The starting design is a 125-residue nanobody against a bacterial VOC family protein, and it sits across a helix and the neighboring strands of that target. All structures and binding outcomes described here are computational predictions, and none was measured. Residues are numbered sequentially along each chain, not by an antibody scheme.

Target: MLTISHIDHIVLTVRDIPVTLEFYARVLGMYAIQFNGKDGMKRVALTFGSQKINLHESGKEIKPSAENVIPGSVDLCLITEIELGQAMDYVRGCNVEIIDGPVERTGATGKLLSFYIRDPDLNLIEIANQI

Starting design: QVQLVESGGGSVQAGGSLRLSCAASGQTDDLFIVGWFRQAPGKEREGVAALLVAFGRPYYADSVKGRFTVSLDNAKNTVYLQMNSLKPEDTALYYCAAAKYYNGYVLPVGDFQYWGQGTQVTVSA

Predicted starting complex, target first:
Amino acid sequence: MLTISHIDHIVLTVRDIPVTLEFYARVLGMYAIQFNGKDGMKRVALTFGSQKINLHESGKEIKPSAENVIPGSVDLCLITEIELGQAMDYVRGCNVEIIDGPVERTGATGKLLSFYIRDPDLNLIEIANQI
Amino acid sequence: QVQLVESGGGSVQAGGSLRLSCAASGQTDDLFIVGWFRQAPGKEREGVAALLVAFGRPYYADSVKGRFTVSLDNAKNTVYLQMNSLKPEDTALYYCAAAKYYNGYVLPVGDFQYWGQGTQVTVSA
């Protein structure tokens, strides 16, 4: 019987990789790195904690890819240990609009206190504390 | 480890041009950003220009936009700063710098891991 323990990474398809890197690094505290793919080509990822998000440019997708690679189609929840009020203040200080929250939500391991923003491709990003 | 060696500095009259070079050696294949900084006597070191290596995306300080161009020669593993229409205010010690991580900022000094020793540019009136 096959079992899956966790998600290792996802791919985010974006309109402009440098624009996405700037946003996720400045607003969300992530770091960008380059790494080598199996095909020897350089790839770019955002890193945070012990995880990563791989970035692909729309229109230059490497196959196999998702069937409908549409920038703006992702809805993602990210956990922070920074107190939510302070996180919201920081995000506002970056001139990023908070479009909803704080609100309670059901997370994978219990309740969350969350707020929501949009990234440069208008993906929905939930930022949450576990409560 | 990464080593950066600048060259091409010198003296020039106002309105002139110089091209600085920064030769990178060592473990350079994962450098994410390279940049040029300068420090005039009695002033703090400031960012001048930077390049996101994989994308060829340049960034410039307002004081040099339209006059300076940063570029990369992959075959020589060398970064250039072409400086045109030089002014006496451009007189400074110019440094090459690089980092393997990008944190959303391109010109602050504190975001760079590797530094050259600098090359002097002097622009006389």
């Amino acid at each position: 019987m096959l079992t899956i323990s966790h998600i290792d990474h996802i791919v985010l398809t974006v309109r402009d990789i440098p624009v996405t890197l700037e946003f996720y690094a400045r607003v969300l505290g992530m770091y960008a790195i380059q790494f080598n793919g199996k095909d020897g080509m350089k790839r770019v990822a955002l890193t945070f904690g012990s995880q990563k998000i791989n970035l692909h440019e729309s229109g230059k997708e490497i196959k196999p890819s998702a069937e409908n690679v549409i920038p703006g189609s992702v809805d993602l929840c990210l956990i922070t240990e920074i107190e939510l009020g302070q996180a919201m203040d920081y995000v506002r200080g970056c001139n990023v609009e908070i479009i909803d929250g704080p609100v309670e939500r059901t997370g994978a391991t219990g309740k969350l206190l969350s707020f929501y923003i949009r990234d440069p491709d208008l993906n929905l990003i939930e930022i949450a504390n576990q409560i | 480890q990464v080593q950066l060696v600048e060259s091409g500095g010198g003296s020039v009259q106002a309105g002139g041009s110089l091209r600085l070079s920064c030769a990178a050696s060592g473990q350079t294949d994962d450098l994410f950003i390279v940049g040029w900084f300068r420090q005039a006597p009695g002033k703090e070191r400031e960012g001048v220009a930077a390049l996101l290596v994989a994308f060829g995306r340049p960034y410039y300080a307002d004081s040099v936009k339209g006059r300076f161009t940063v570029s990369l020669d992959n075959a020589k593993n060398t970064v250039y700063l072409q400086m045109n229409s030089l002014k006496p205010e451009d007189t400074a010690l110019y440094y090459c710098a690089a980092a393997k991580y990008y944190n959303g900022y391109v010109l602050p000094v504190g975001d760079f891991q590797y530094w050259g020793q600098g090359t002097q540019v002097t622009v006389s009136a």

In CDR1, the backbones of Asp29 and Leu31 hydrogen-bond to target Lys42 and Gln34, while Phe32 lies against target Leu21, Ala32, Ile33, Gln34 and Val44. In CDR2, Leu52, Phe55 and Arg57 surround target Pro18, and Arg57 forms a salt bridge with target Asp16. In CDR3, Tyr101 and Asn103 rest on target Tyr31, and Tyr102 makes a backbone hydrogen bond with target Ala32.

The first candidate has phenylalanine in place of Leu52 and is disfavored by the calculation. The CDR2 leucine rests on target Pro18. A ring can also suit proline, but the model finds no reliable pose, so the cause is unclear and the starting design is kept.

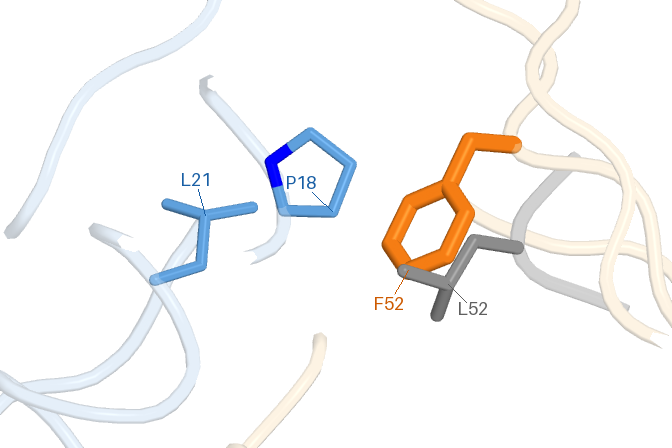
Phenylalanine in place of Leu52 near target Pro18 and Leu21, with the old side chain gray, the new one orange and target residues blue. Dashes in these pictures mark polar contacts in a single prediction; the text goes by what most predictions agree on, which may be fewer bonds.

Glutamate in place of Asp30, proline in place of Arg57 and leucine in place of Tyr102 make binding far less likely, by the model. No dependable pose emerges. Proline cannot form the salt bridge to target Asp16, which is a plausible cost, though the three effects cannot be separated.

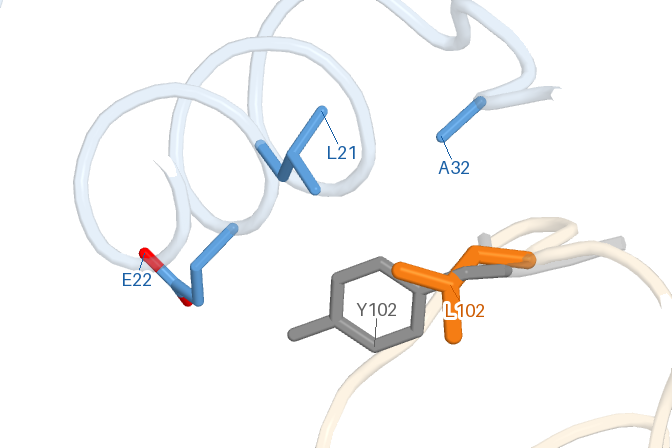
Leucine in place of Tyr102, with target Leu21, Glu22 and Ala32.

The next candidate combines phenylalanine in place of Leu52, isoleucine in place of Tyr101 and arginine in place of Asn103. The calculation disfavors it. Both CDR3 substitutions alter residues that lie on target Tyr31, but the pose is uncertain, and the phenylalanine is already unfavorable alone.

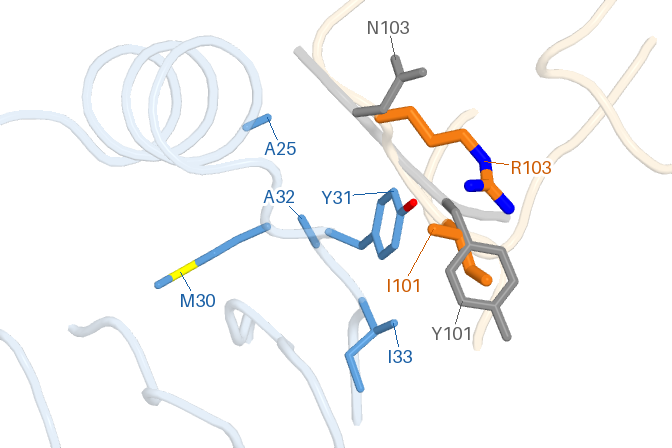
Arginine in place of Asn103 and isoleucine in place of Tyr101, near target Tyr31 and Ala32.

With phenylalanine in place of Leu52, leucine in place of Ala54, glycine in place of Tyr101 and leucine in place of Tyr102, the nanobody is more likely to bind, by the model. Phe52 stays on target Pro18, and Leu54 reaches target Lys42, whose long hydrocarbon stem can suit a nonpolar partner. Gly101 gives up most contact with target Tyr31. Leu102 rests on target Ala25 instead of Leu21 and keeps the backbone bond to Ala32. Elsewhere, Tyr105 meets target Arg26 and Phe32 leaves target Val44. All four substitutions are carried forward, and the effect of Phe52 may depend on its surroundings.

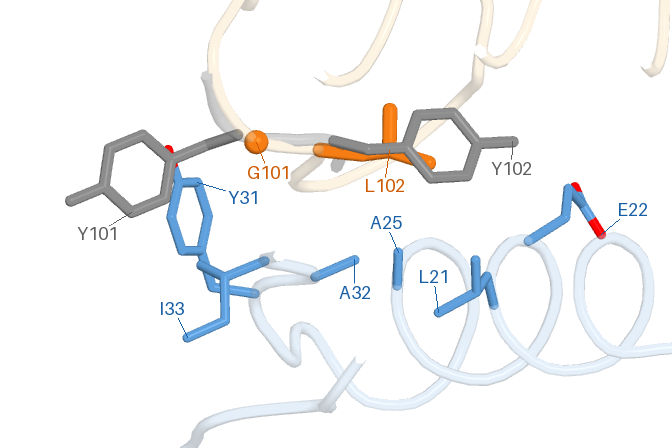
Leucine in place of Tyr102 and glycine in place of Tyr101, near target Leu21, Ala25, Tyr31 and Ala32.

A candidate with glutamine in place of Asp30, proline in place of Phe55, aspartate in place of Tyr59 and valine in place of Tyr105 is strongly disfavored against the best design so far. Its pose is unresolved. Likely costs include removing the aromatic ring that covers target Ile17, Pro18 and Val44, and placing a negative charge near target Glu22.

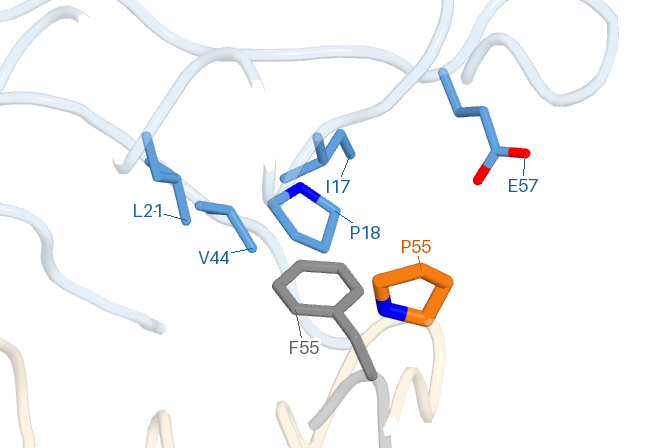
Proline in place of Phe55, near target Ile17, Pro18, Leu21 and Val44.

Arginine in place of Asn103, now tested alone, is favored by the calculation. Asparagine lies only against target Tyr31, whereas the longer arginine also reaches target Gly29. That added reach probably explains the gain, and Arg103 joins the best design so far.

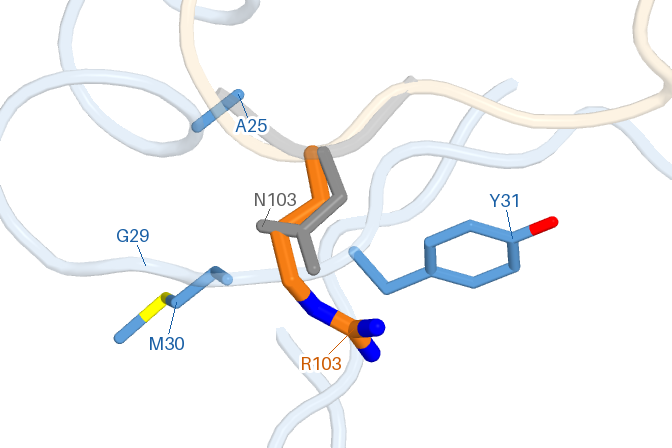
Arginine in place of Asn103, with target Ala25, Gly29, Met30 and Tyr31.

Glutamate in place of Asp29, isoleucine in place of Leu54 and threonine in place of Arg57 leave the design much less likely to bind, by the model. The old residues at 29 and 54 both engage target Lys42, and no new pose can be trusted. Short, uncharged threonine cannot make a salt bridge with target Asp16, so this result again suggests a role for Arg57 without isolating it.

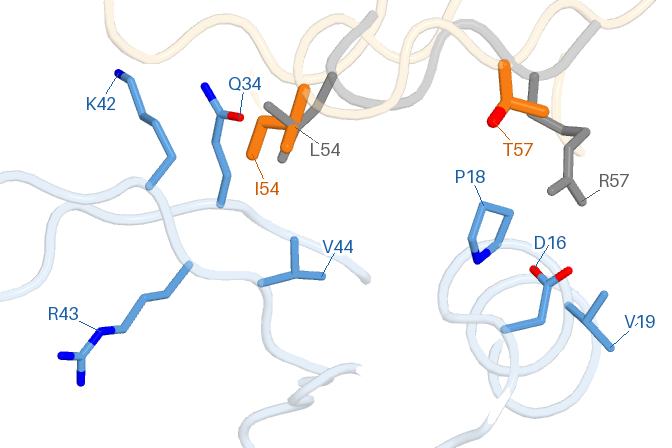
Isoleucine in place of Leu54 and threonine in place of Arg57, near target Asp16, Pro18 and Lys42.

With asparagine in place of Phe55, the design is strongly disfavored by the calculation. The CDR2 ring covers a nonpolar patch of target Ile17, Pro18, Leu21 and Val44, and without it the model cannot settle the complex. A small polar amide is presumably a poor match for that surface.

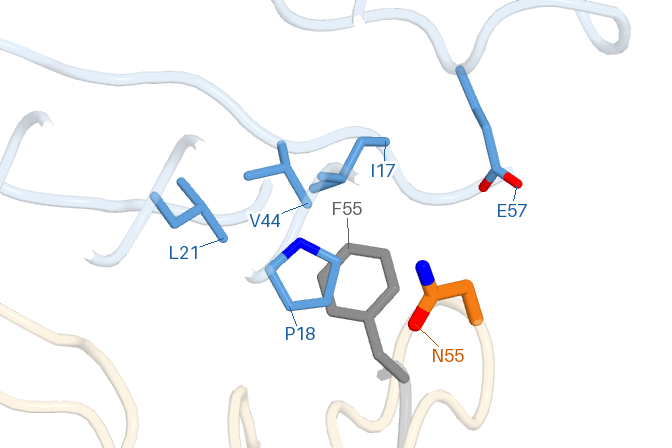
Asparagine in place of Phe55, near target Ile17, Pro18, Leu21 and Val44.

Serine in place of Asp29, phenylalanine in place of Lys100 and glycine in place of Tyr105 together make binding more likely, by the model. The new residues only graze the target: position 29 loses its bond to target Lys42, position 100 remains peripheral, and position 105 largely releases target Arg26. The gains appear elsewhere, suggesting a shift in how the nanobody sits. The Asp30 backbone bonds to target Gln34, Phe52 reaches target Leu21, and Tyr59 bonds to the backbone of target Pro18. This becomes the best design so far.

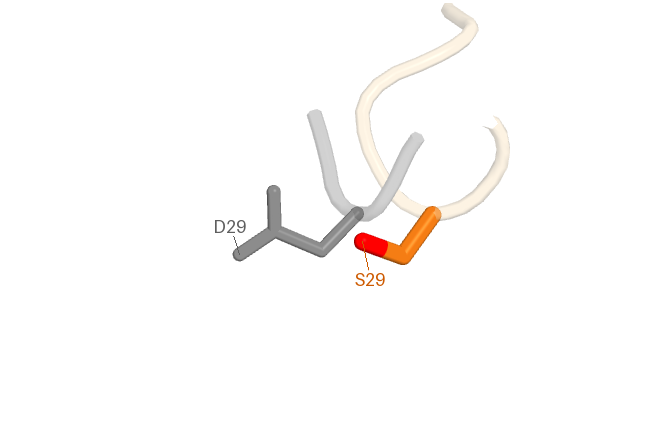
Serine in place of Asp29, with no target residue near enough to draw.

Another candidate carries isoleucine in place of Leu31, leucine in place of Phe52, serine in place of Gly101 and valine in place of Gly104, and it is disfavored. Ile31 gains a backbone bond to target Gln34, but position 52 loses target Leu21 and Leu102 leaves target Ala25. Ser101 and Val104 add little contact and may restrict CDR3 conformations that glycine allows.

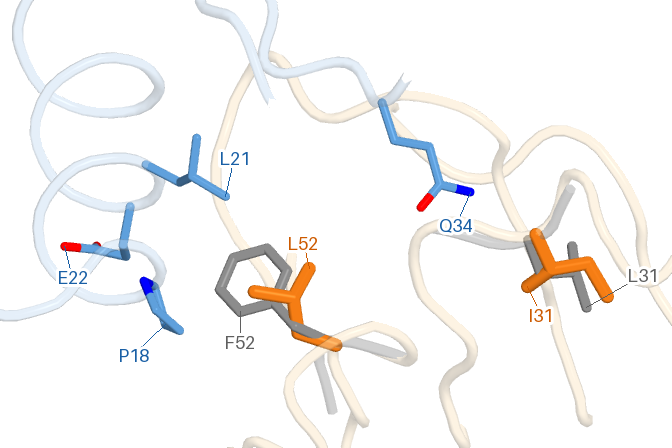
Leucine in place of Phe52 and isoleucine in place of Leu31, near target Pro18, Leu21 and Gln34.

With asparagine in place of Phe100, asparagine in place of Gly101, valine in place of Gly104 and methionine in place of Val106, binding is far less likely, by the model. Asn101 gains contact with target Tyr31 and Ile33 and bonds to the backbone of target Gln34. However, position 106 leaves target Glu22, Phe32 loses target Ile33, and Leu102 again loses target Ala25. The new contacts seem to come at the expense of the wider fit.

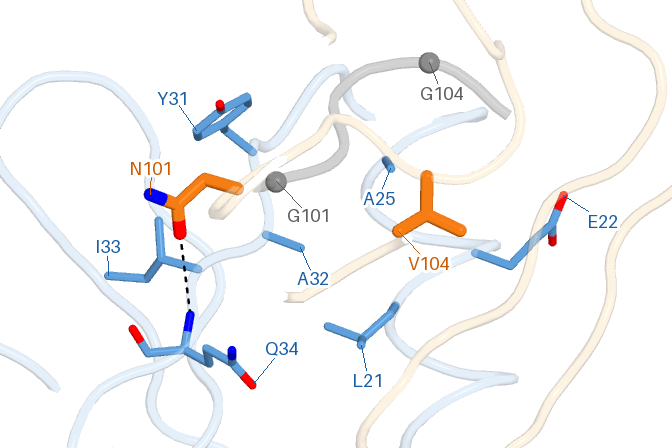
Asparagine in place of Gly101 and valine in place of Gly104, near target Ala25, Tyr31, Ile33 and Gln34.

Isoleucine in place of Leu31, on its own, is neither favored nor disfavored. Light contact with target Gln34 becomes a hydrogen bond, but through the backbone, so the side chain's branching may matter little. Leu31 stays.

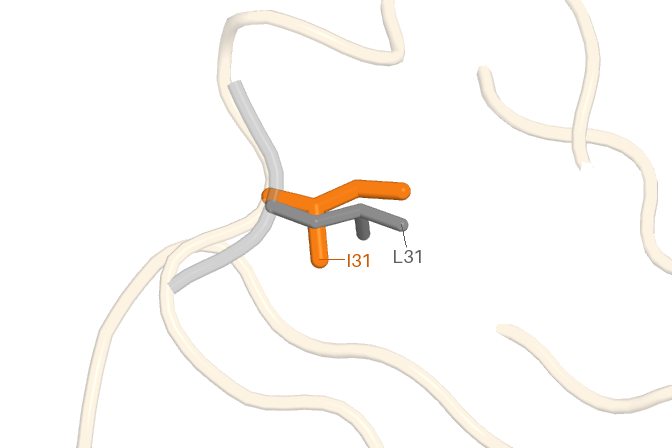
Isoleucine in place of Leu31, with no target residue in drawing range.

With leucine in place of Phe52, valine in place of Arg103, glutamate in place of Gly105 and leucine in place of Val106, the design is about as likely to bind as before, by the model. Leu52 retains target Pro18 and Leu21, and Leu106 retains target Glu22. Val103 still lies on target Gly29 and Tyr31 but lacks arginine's bond to the Gly29 backbone, and Tyr59 loses its bond to target Pro18. Glu105 meets the oppositely charged target Arg26, perhaps offsetting these losses. The candidate is not adopted.

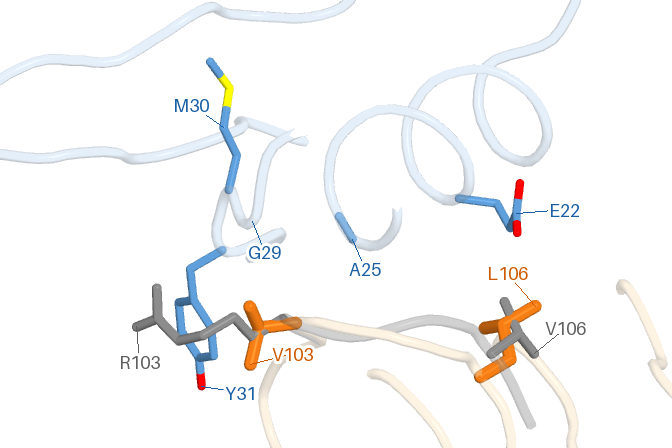
Valine in place of Arg103 and leucine in place of Val106, near target Glu22, Gly29 and Tyr31.

Isoleucine in place of Phe32, tyrosine in place of Phe52, lysine in place of Arg103 and serine in place of Gly105 are strongly disfavored as a set. The smaller Ile32 no longer reaches target Leu21, and Lys103 lacks the bond to target Gly29, while positions 52 and 105 change little in contact. Leu54 gains target Gln34, but the Asp30 and Tyr59 hydrogen bonds disappear, as does the Leu102 contact with target Ala25. The interface seems to loosen across all three loops.

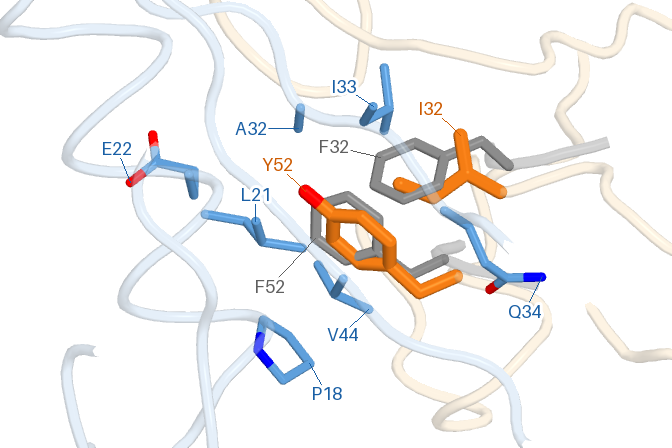
Isoleucine in place of Phe32 and tyrosine in place of Phe52, near target Pro18, Leu21, Ala32 and Ile33.

Asparagine in place of Phe55, retested on the best design so far, again makes the nanobody far less likely to bind, by the model. The ring's cover of target Ile17, Pro18 and Val44 is removed and no reliable pose results. The intervening substitutions evidently do not compensate for it.

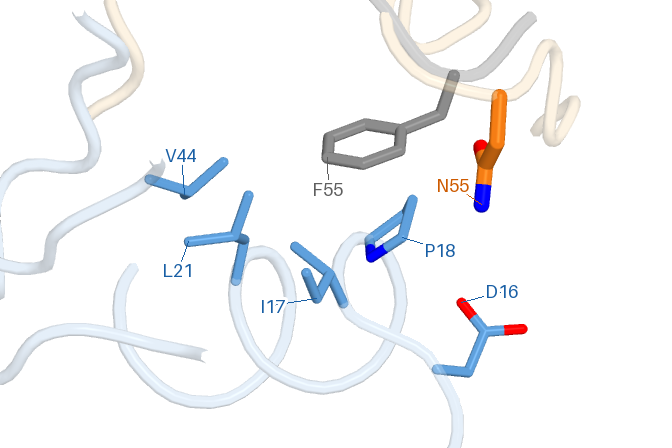
Asparagine in place of Phe55, near target Asp16, Ile17, Pro18 and Val44.

Alanine in place of Pro108 is favored by the calculation and carried forward. Neither residue at this CDR3 position touches the target consistently, so contacts do not explain the gain. Releasing proline's backbone constraint may help the loop settle.

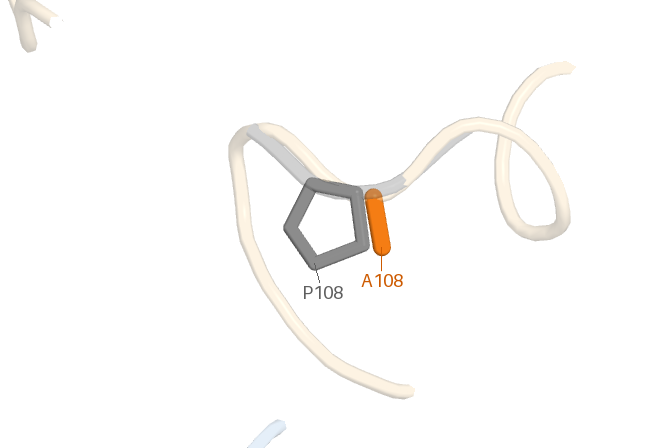
Alanine in place of Pro108, with no target residue close enough to show.

Serine in place of Asp111 makes the design more likely to bind, by the model, and is kept. This CDR3 position also lacks lasting target contact before and after, so any effect of the lost charge is probably indirect.

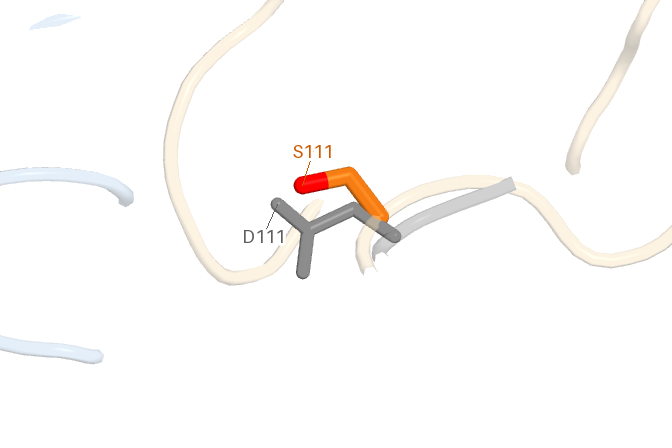
Serine in place of Asp111, with no target residue near enough to draw.

This candidate is the best overall. It is far more likely to bind than the start, by the model, and its interface is predicted with confidence. It carries Ser29, Phe52, Leu54, Phe100, Gly101, Leu102, Arg103, Gly105, Ala108 and Ser111.

Final design: QVQLVESGGGSVQAGGSLRLSCAASGQTSDLFIVGWFRQAPGKEREGVAALFVLFGRPYYADSVKGRFTVSLDNAKNTVYLQMNSLKPEDTALYYCAAAFGLRGGVLAVGSFQYWGQGTQVTVSA

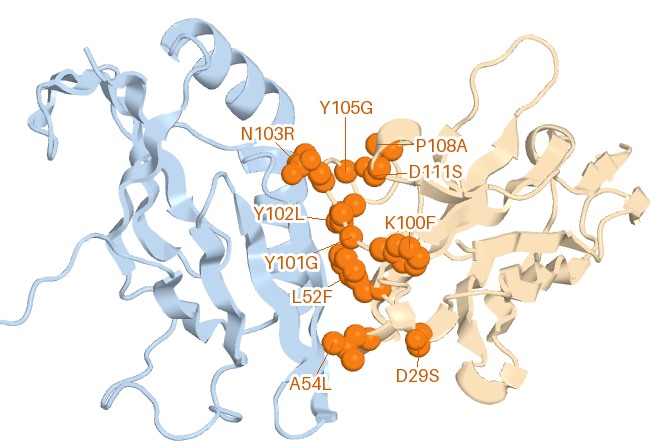
The final complex, with the target pale blue, the binder pale orange and side chains that differ from the start as orange spheres.

Against this target, the predictions favor nonpolar cover of the patch formed by Ile17, Pro18, Leu21 and Val44. Binder Phe55 has the clearest support, flanked by Phe32 and by phenylalanine or leucine at position 52. At the edges, the favored design pairs Arg57 with target Asp16, Tyr59 with the target Pro18 backbone, Leu54 with target Lys42 and Val106 with target Glu22. Arg103 spans target Gly29 and Tyr31, although valine is tolerated there alongside other changes. Backbone hydrogen bonds join binder positions 29, 31, 102 and 104 to target Lys42, Gln34, Ala32 and Ala25, respectively, and Leu102 rests on that same Ala25. Away from the interface, alanine at 108 and serine at 111 are each favored.

The calculation argues most directly against a small polar residue at binder position 55. It also disfavors every candidate that replaces Arg57, shrinks Phe32 or gives side chains to Gly101 and Gly104, though those substitutions appear only in combinations.